The target was a DUF1801 domain-containing protein.

Target sequence: MQEFKADNIDQYIALFSPEVQKRLSEIREMVHEQVPGVEETIKYNMPTFFLQGNLLHFAAYKNHIAMYPAPGGDSALAKEIEPYIKGKSTLQFPLKNDLPYDLIRKIIIALVRDHKSRHQIKNQVS

Starting nanobody, numbered sequentially along the chain: QVQLVESGGGLVQAGGSLRLSCVVSGSYSDLDIMGWYRQAPGKQRELVAAIFGEDDTNYVDSVKGRFTISKDNAKKTVYLQMNSLKPEDTADYFCNLDFWDSPDDDVWGQGTQVTVSS

Here is the predicted structure of the unmutated complex.
Amino acid sequence: MQEFKADNIDQYIALFSPEVQKRLSEIREMVHEQVPGVEETIKYNMPTFFLQGNLLHFAAYKNHIAMYPAPGGDSALAKEIEPYIKGKSTLQFPLKNDLPYDLIRKIIIALVRDHKSRHQIKNQVS
Amino acid sequence: QVQLVESGGGLVQAGGSLRLSCVVSGSYSDLDIMGWYRQAPGKQRELVAAIFGEDDTNYVDSVKGRFTISKDNAKKTVYLQMNSLKPEDTADYFCNLDFWDSPDDDVWGQGTQVTVSS
């Protein structure tokens, strides 16, 4: 806390209360589960997952956890995420509620698909 | 094709205020992120503030409560309001547009110098 930025996701998470640390860690774990080989970095003083370009950012704020960007495409997923959309491209998950983990997993999967399509990364399902 | 033009820098006494503006020419998407960075002599460029989504912002701790990033999408302009300026805020300030799909192609402005005298 005496430095004015976190250099990695461990340091970032450590800035928050135990309740918020748990939620940030759960999102971090979900990303690694869904995206083998994803890299961690810090951009904009936020946890950032990188795989040949930006995959997603997430951060904690006073009353919510944000994820950026919202996924595109699938109309069924679009309806499920609608309660969490802020503006056009940001998802917000209120801290007063439990995280919707099954939905967040669907979001991460969709973001990976969007990312691979834009960067022409072949799906290497074995 | 996309260009960023900063303005609003200058010399100011400690405790004073400045407002930086960054006008974007060309096309960008709502997914793209805008921010302000600074670089003091002999130091690496560091994030000052970023704005993404509708109103989500992030600040380096040393400016929190003193600086405010905002944007006006109709004017394609991002602002940095700097209040209670300190000599340690002296730096070149750069606007950045980070293309989500092509982060290696992000765009920087030329920079605007802010000098805070004691």

Nothing here was measured: both the structures and the effects on binding were predicted by computation.

## Trial 1: Asp101

The first mutation was Asp101→Trp, in the binder's CDR3. The aspartate made a salt bridge with target Arg118 and a backbone hydrogen bond to target His119. Predicted affinity was lower, so the starting design remained the incumbent. Tryptophan still lay against Arg118, but both polar links were gone, suggesting that bulk was a poor substitute for complementary charge.

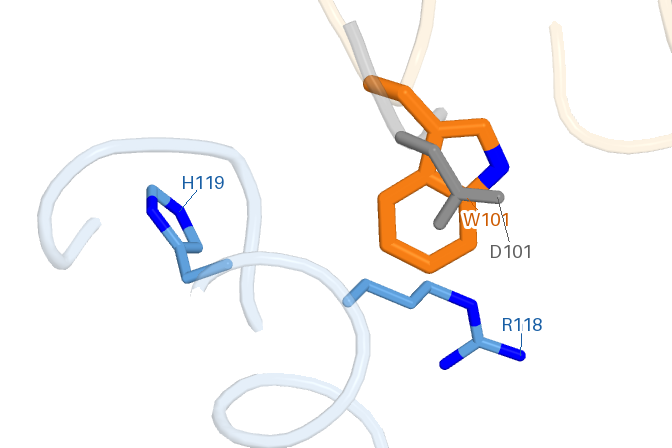
Asp101→Trp beside target Arg118 and His119, with the old side chain gray, the new one orange and target residues blue. Throughout, dashed lines are the polar contacts of just the one model drawn; a bond that most other predictions lack is treated as absent in the text.

## Trial 2: Phe52 and Pro103

Next came Phe52→Tyr/Pro103→Lys. The CDR2 phenylalanine rested on target Met46 and Tyr68, and the CDR3 proline on target Phe50 and Gly53. The pair was predicted to be severely damaging and was dropped. The variant could not be placed reliably on the target, leaving no contacts to explain the loss.

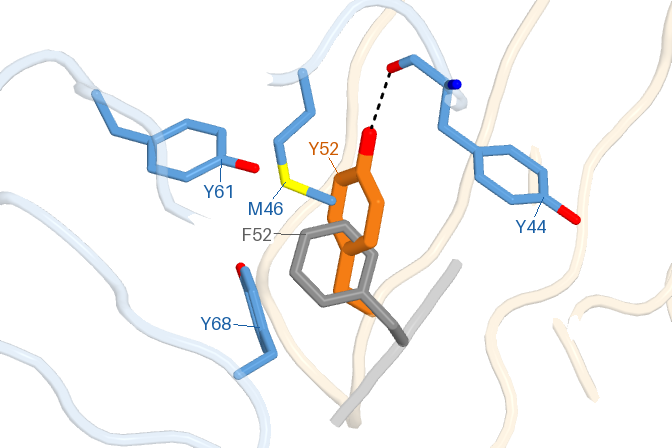
Phe52→Tyr among target Tyr44, Met46, Tyr61 and Tyr68.

## Trial 3: Phe52, Asp98 and Ser102

Phe52→Met/Asp98→Glu/Ser102→Asp changed the same phenylalanine and two CDR3 residues. Asp98 formed a salt bridge with target Lys43 and a hydrogen bond with target Tyr44, while Ser102 had no lasting partner. The combination was predicted to stabilize the complex and became the incumbent.

The binder shifted, with Met52 still against target Met46 and Tyr68. Glu98 gave up the salt bridge but hydrogen-bonded to target Asn54 and His57, and Asp102 paired with target Lys122. Glutamate's longer reach may have helped, though no mutation could be credited alone.

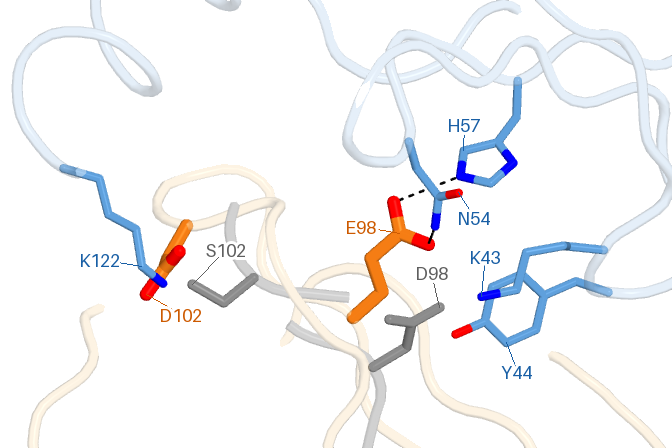
Asp98→Glu/Ser102→Asp with target Lys43, Tyr44, Asn54, His57 and Lys122.

## Trial 4: Gly35, Tyr59 and Glu98

Gly35→Tyr/Tyr59→Asn/Glu98→Asn replaced that glutamate along with Gly35 in CDR1 and Tyr59 in CDR2, which only grazed target Tyr44 and Asn45, respectively. Predicted affinity was far lower, and the incumbent stood. No dependable binding arrangement emerged, so crowding near target Tyr44 and loss of the glutamate's bonds remained only possible explanations.

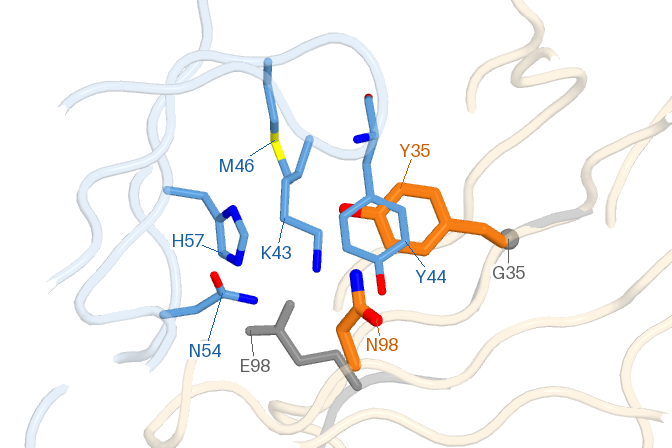
Gly35→Tyr/Glu98→Asn, overlaid on the earlier design's pose, with target Lys43, Tyr44, Met46, Asn54 and His57.

## Trial 5: Ile33, Met52 and Asn96

Ile33→Leu/Met52→Ile/Asn96→Asp altered every CDR. Ile33 touched target Tyr44 and His57, Met52 touched target Met46 and Tyr68, and Asn96 hydrogen-bonded to target Tyr44. The set was predicted to destabilize the complex and was not kept. Each replacement retained those partners, and although binder Asp61 lost touch with target Glu3, the contacts offered no clear cause.

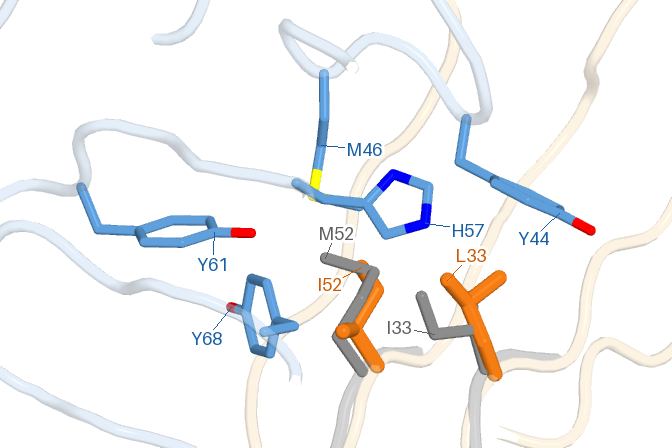
Ile33→Leu/Met52→Ile against target Tyr44, Met46, His57, Tyr61 and Tyr68.

## Trial 6: Asp55

Asp55→Trp put a large aromatic ring at a CDR2 position with no regular target partner. It was predicted to be tolerated, with no advantage, and the incumbent stayed. The ring leaned on target Lys86, and binder Asp104 met target Gly53, but these additions apparently counted for little.

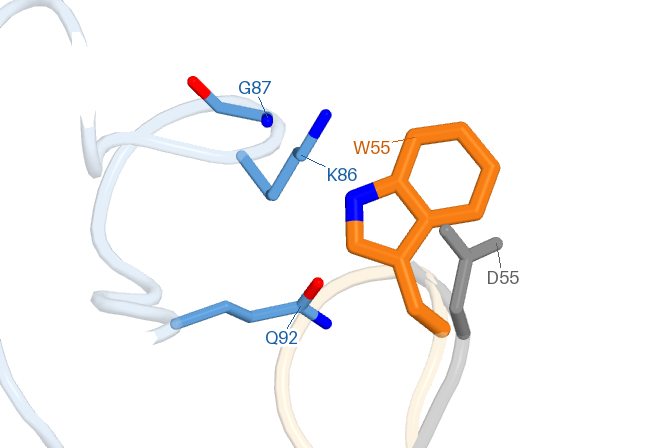
Asp55→Trp near target Lys86, Gly87 and Gln92.

## Trial 7: Thr57

Nearby, Thr57→Trp replaced a residue that just brushed target Tyr61. Predicted affinity was essentially unchanged, and threonine was retained. Binder Tyr37 gained a hydrogen bond to the backbone of target Tyr44, but the tryptophan itself hardly reached Tyr61, which probably explained its lack of effect.

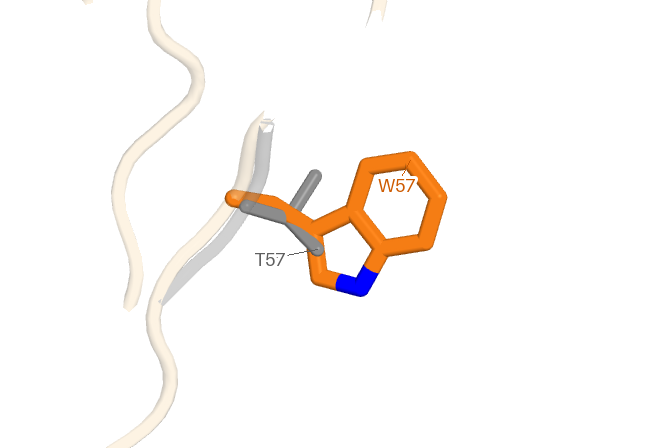
Thr57→Trp, with no target residue near enough to be drawn.

## Trial 8: Asp104

Asp104→Gly removed a CDR3 side chain that formed a salt bridge with target Lys122. The mutation was predicted to be neutral and was not carried forward. Glycine only skimmed target Gly53 and His119, and binder Asp102 also lost its bridge to Lys122. Pairing with that lysine therefore seemed dispensable.

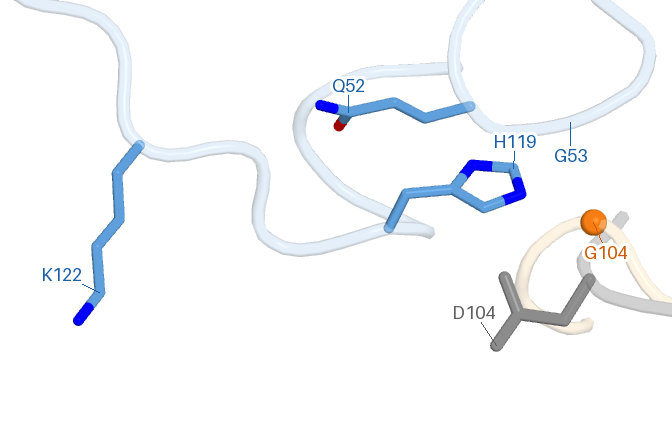
Asp104→Gly with target Gln52, Gly53, His119 and Lys122.

## Trial 9: Trp100 and Pro103

Trp100→Gln/Pro103→Leu redistributed bulk within CDR3. In the incumbent, the tryptophan lay against target Tyr68, Pro69 and Ser89, and the proline against target Arg118. The pair was predicted to be advantageous, and both mutations were adopted.

Gln100 stayed beside target Pro69 and Ser89, while Leu103 settled onto target Asn54, Leu55, Leu56, His57 and Pro69. Binder Glu98 traded target Asn54 for a salt bridge with Lys43, and binder Asp104 bonded to the Asn54 backbone. Leucine plausibly supplied a good nonpolar fit, although its contribution was not separated from glutamine's.

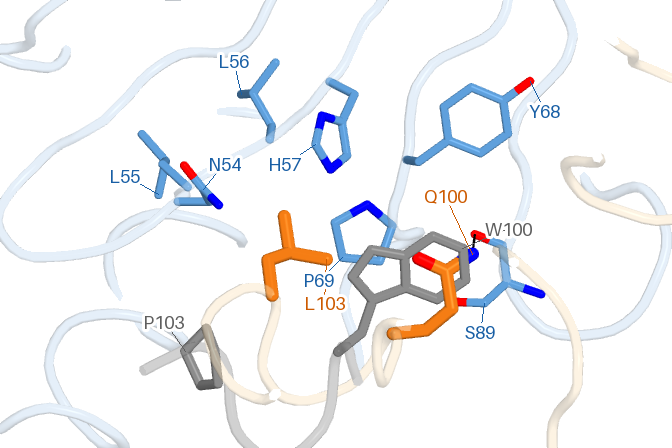
Trp100→Gln/Pro103→Leu with target Asn54 through His57, Tyr68, Pro69 and Ser89.

## Trial 10: Asn58, Glu98 and Leu103

Asn58→Gln/Glu98→Pro/Leu103→Val followed. Asn58, in CDR2, hydrogen-bonded to the backbone of target Tyr44, Glu98 held target Lys43 and His57, and Leu103 covered the patch around target Leu56. This variant was predicted to destabilize the complex greatly and was discarded.

The binder moved. Gln58 touched target Asn45 without the old hydrogen bond, Pro98 kept only its contact with target Tyr44, and Val103 found no consistent partner. Any of these losses could have contributed.

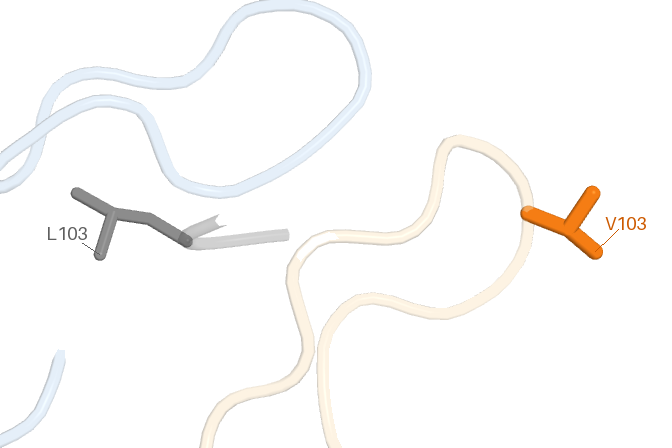
Leu103→Val, with the old binder overlaid on the new pose and no target residue close enough to show.

## Trial 11: Glu98 and Asp104

Glu98→Asp/Asp104→Gly shortened the acid that held target Lys43 and His57 and removed the one beside target Gly53 and Asn54. Predicted affinity fell far below that of the incumbent, which was retained.

Asp98 bonded to target Asn54 and His57 but lacked the salt bridge, and Gly104 bonded to Asn54 through its backbone. Links to target His64, Ser89 and Arg118 also disappeared. The shorter acid was a reasonable suspect, but glycine's earlier tolerance predated the CDR3 changes of trial 9 and did not clear it.

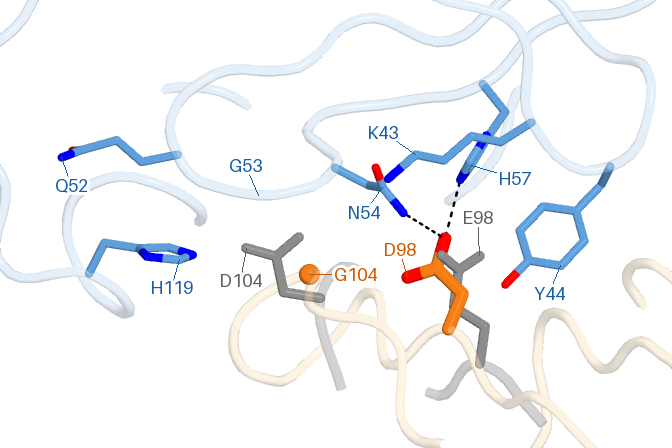
Glu98→Asp/Asp104→Gly with target Lys43, Tyr44, Gly53, Asn54 and His57.

## Trial 12: Asp56

Asp56→Asn neutralized a CDR2 residue that touched target Tyr61 and hydrogen-bonded to target His64, Tyr68 and Gln92. Predicted affinity was higher, making this the new incumbent.

Asn56 kept all but the Tyr68 bond. In CDR1, Asp30 gained a hydrogen bond to target Ser89, and Asp32 came against target Tyr68 and Gly87. An amide generally costs less to bury than a carboxylate, which may have suited this polar site.

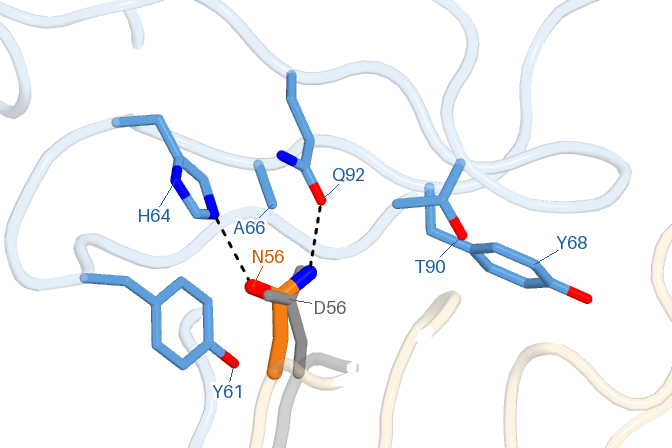
Asp56→Asn among target Tyr61, His64, Tyr68 and Gln92.

## Trial 13: Ser29, Leu97 and Asp104

In Ser29→Tyr/Leu97→Asn/Asp104→Met, the serine and leucine made only glancing contact with target Lys88 and Tyr44, respectively. The aspartate touched target Gly53 and hydrogen-bonded to target Asn54. Together the mutations were predicted to be highly damaging, and none was kept.

Neither Tyr29 nor Met104 engaged the target steadily, and Asn97 remained marginal. Despite some gains elsewhere, binder Asp30 lost target Lys88 and Ser89, so the cost could have arisen in CDR1, CDR3 or both.

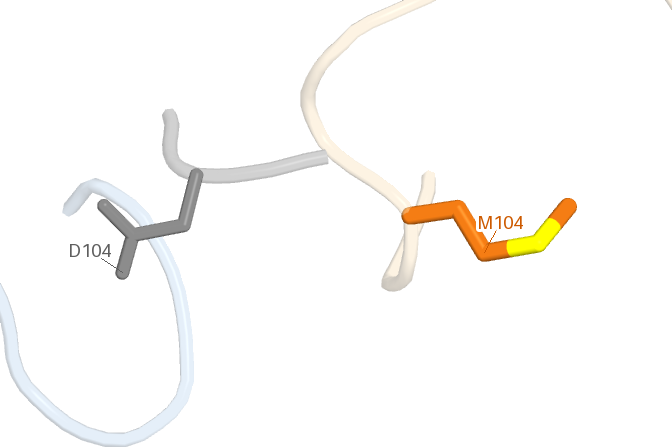
Asp104→Met, with the old binder superimposed on the new pose and no target residue within drawing range.

## Trial 14: Ile33

Ile33→Trp enlarged a CDR1 side chain that now sat against target Tyr44 and Tyr68. It was predicted to destabilize the complex strongly, so isoleucine stayed. Tryptophan additionally reached target Met46 and His57, but the binder shifted, separating its Asp30 from target Lys88 and Ser89 and its Asp32 from Tyr68. The ring was probably too large to fit without displacing its neighbors.

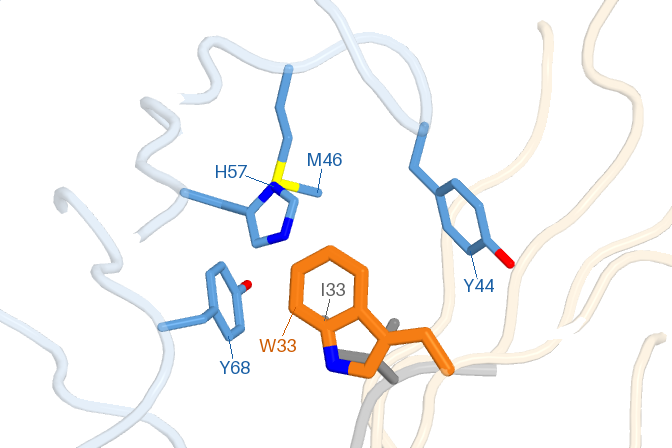
Ile33→Trp against target Tyr44, Met46, His57 and Tyr68.

## Trial 15: Leu103

Leu103→Pro restored the starting residue. Leucine contacted target Asn54, Leu56, His57, Tyr68 and Pro69, and its backbone hydrogen-bonded to target Lys43. Predicted affinity was much lower, and the reversion was rejected.

Proline made a backbone bond to target Asn54 and touched target Arg118, abandoning the rest of the patch, while CDR1 also lost contacts. This lone mutation suggested that leucine's fit, or the loop shape it allowed, mattered greatly.

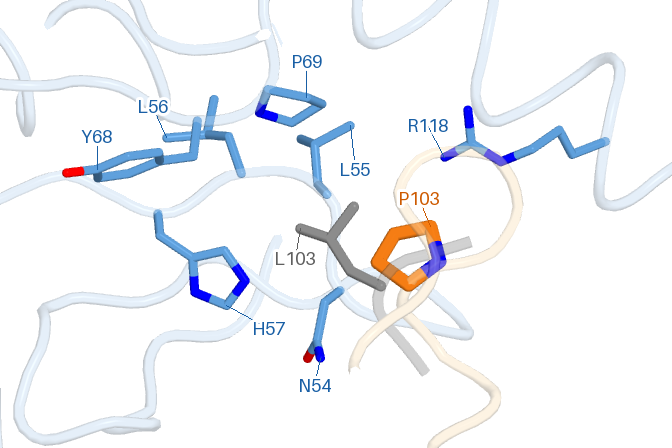
Leu103→Pro with target Asn54 through His57, Tyr68, Pro69 and Arg118.

## Trial 16: Leu31, Asp55 and Leu103

Leu31→Ser/Asp55→Trp/Leu103→Pro combined that reversion with mutations at two positions lacking persistent target contacts. The combination was predicted to be very damaging, leaving the incumbent in place.

In a shifted pose, the Ser31 backbone bonded to target Tyr68, Trp55 touched target Lys86, and Pro103 lay on target Phe50, Gly53 and Asn54. These contacts apparently could not make up for losing Leu103.

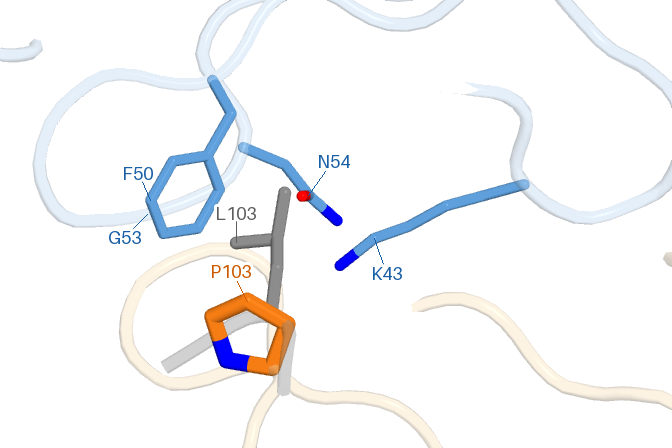
Leu103→Pro, with the old binder overlaid on the new pose, beside target Lys43, Phe50, Gly53 and Asn54.

## Trial 17: Asp55

Asp55→Trp was then tried alone on the current incumbent, where the aspartate still had no regular partner. It was predicted to be tolerated without benefit and was not adopted. Contacts changed a little elsewhere, but tryptophan found no lasting hold, consistent with a peripheral position.

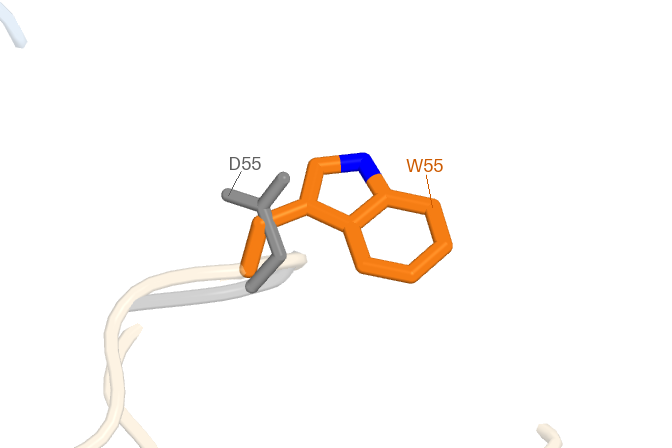
Asp55→Trp, with no target residue close enough to appear.

## The overall best design

The best design came from trial 12 and carried Phe52→Met/Asp56→Asn/Asp98→Glu/Trp100→Gln/Ser102→Asp/Pro103→Leu. Its predicted affinity was far higher than the starting nanobody's, and its interface was modelled with confidence.

Final sequence: QVQLVESGGGLVQAGGSLRLSCVVSGSYSDLDIMGWYRQAPGKQRELVAAIMGEDNTNYVDSVKGRFTISKDNAKKTVYLQMNSLKPEDTADYFCNLEFQDDLDDDVWGQGTQVTVSS

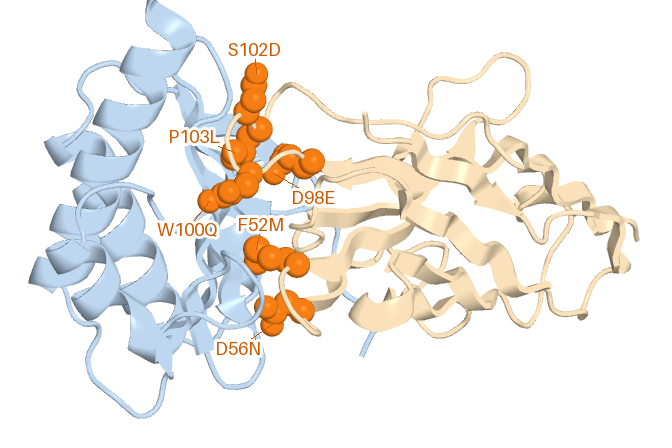
The whole final complex, with the target pale blue, the binder pale orange and side chains that differ from the start as orange spheres.

The predictions favored a binder that surrounded target Tyr44 with Ile33, Tyr37, Leu47, Ala50, Asn96 and Glu98, with Asn58 bonding to its backbone. Single mutations gave the clearest support to three binder residues: leucine at 103 against target Leu56, His57, Tyr68 and Pro69; a moderately sized aliphatic residue at 33; and a neutral amide at 56 beside target His64 and Gln92. An early trial also favored aspartate over tryptophan at 101, near target Arg118.

With less certainty, since they changed alongside others, the predictions favored a flexible methionine at 52 over target Met46 and Tyr68, and a glutamate at 98 long enough to join target Lys43 and His57. Binder Asp30 and Asp32 held the target loop around Lys88, and Asp104 bonded to target Asn54.

The predictions argued against tryptophan at binder position 33, proline at 103, and every tested combination that replaced Glu98. Tryptophan at the peripheral positions 55 and 57 brought no predicted gain.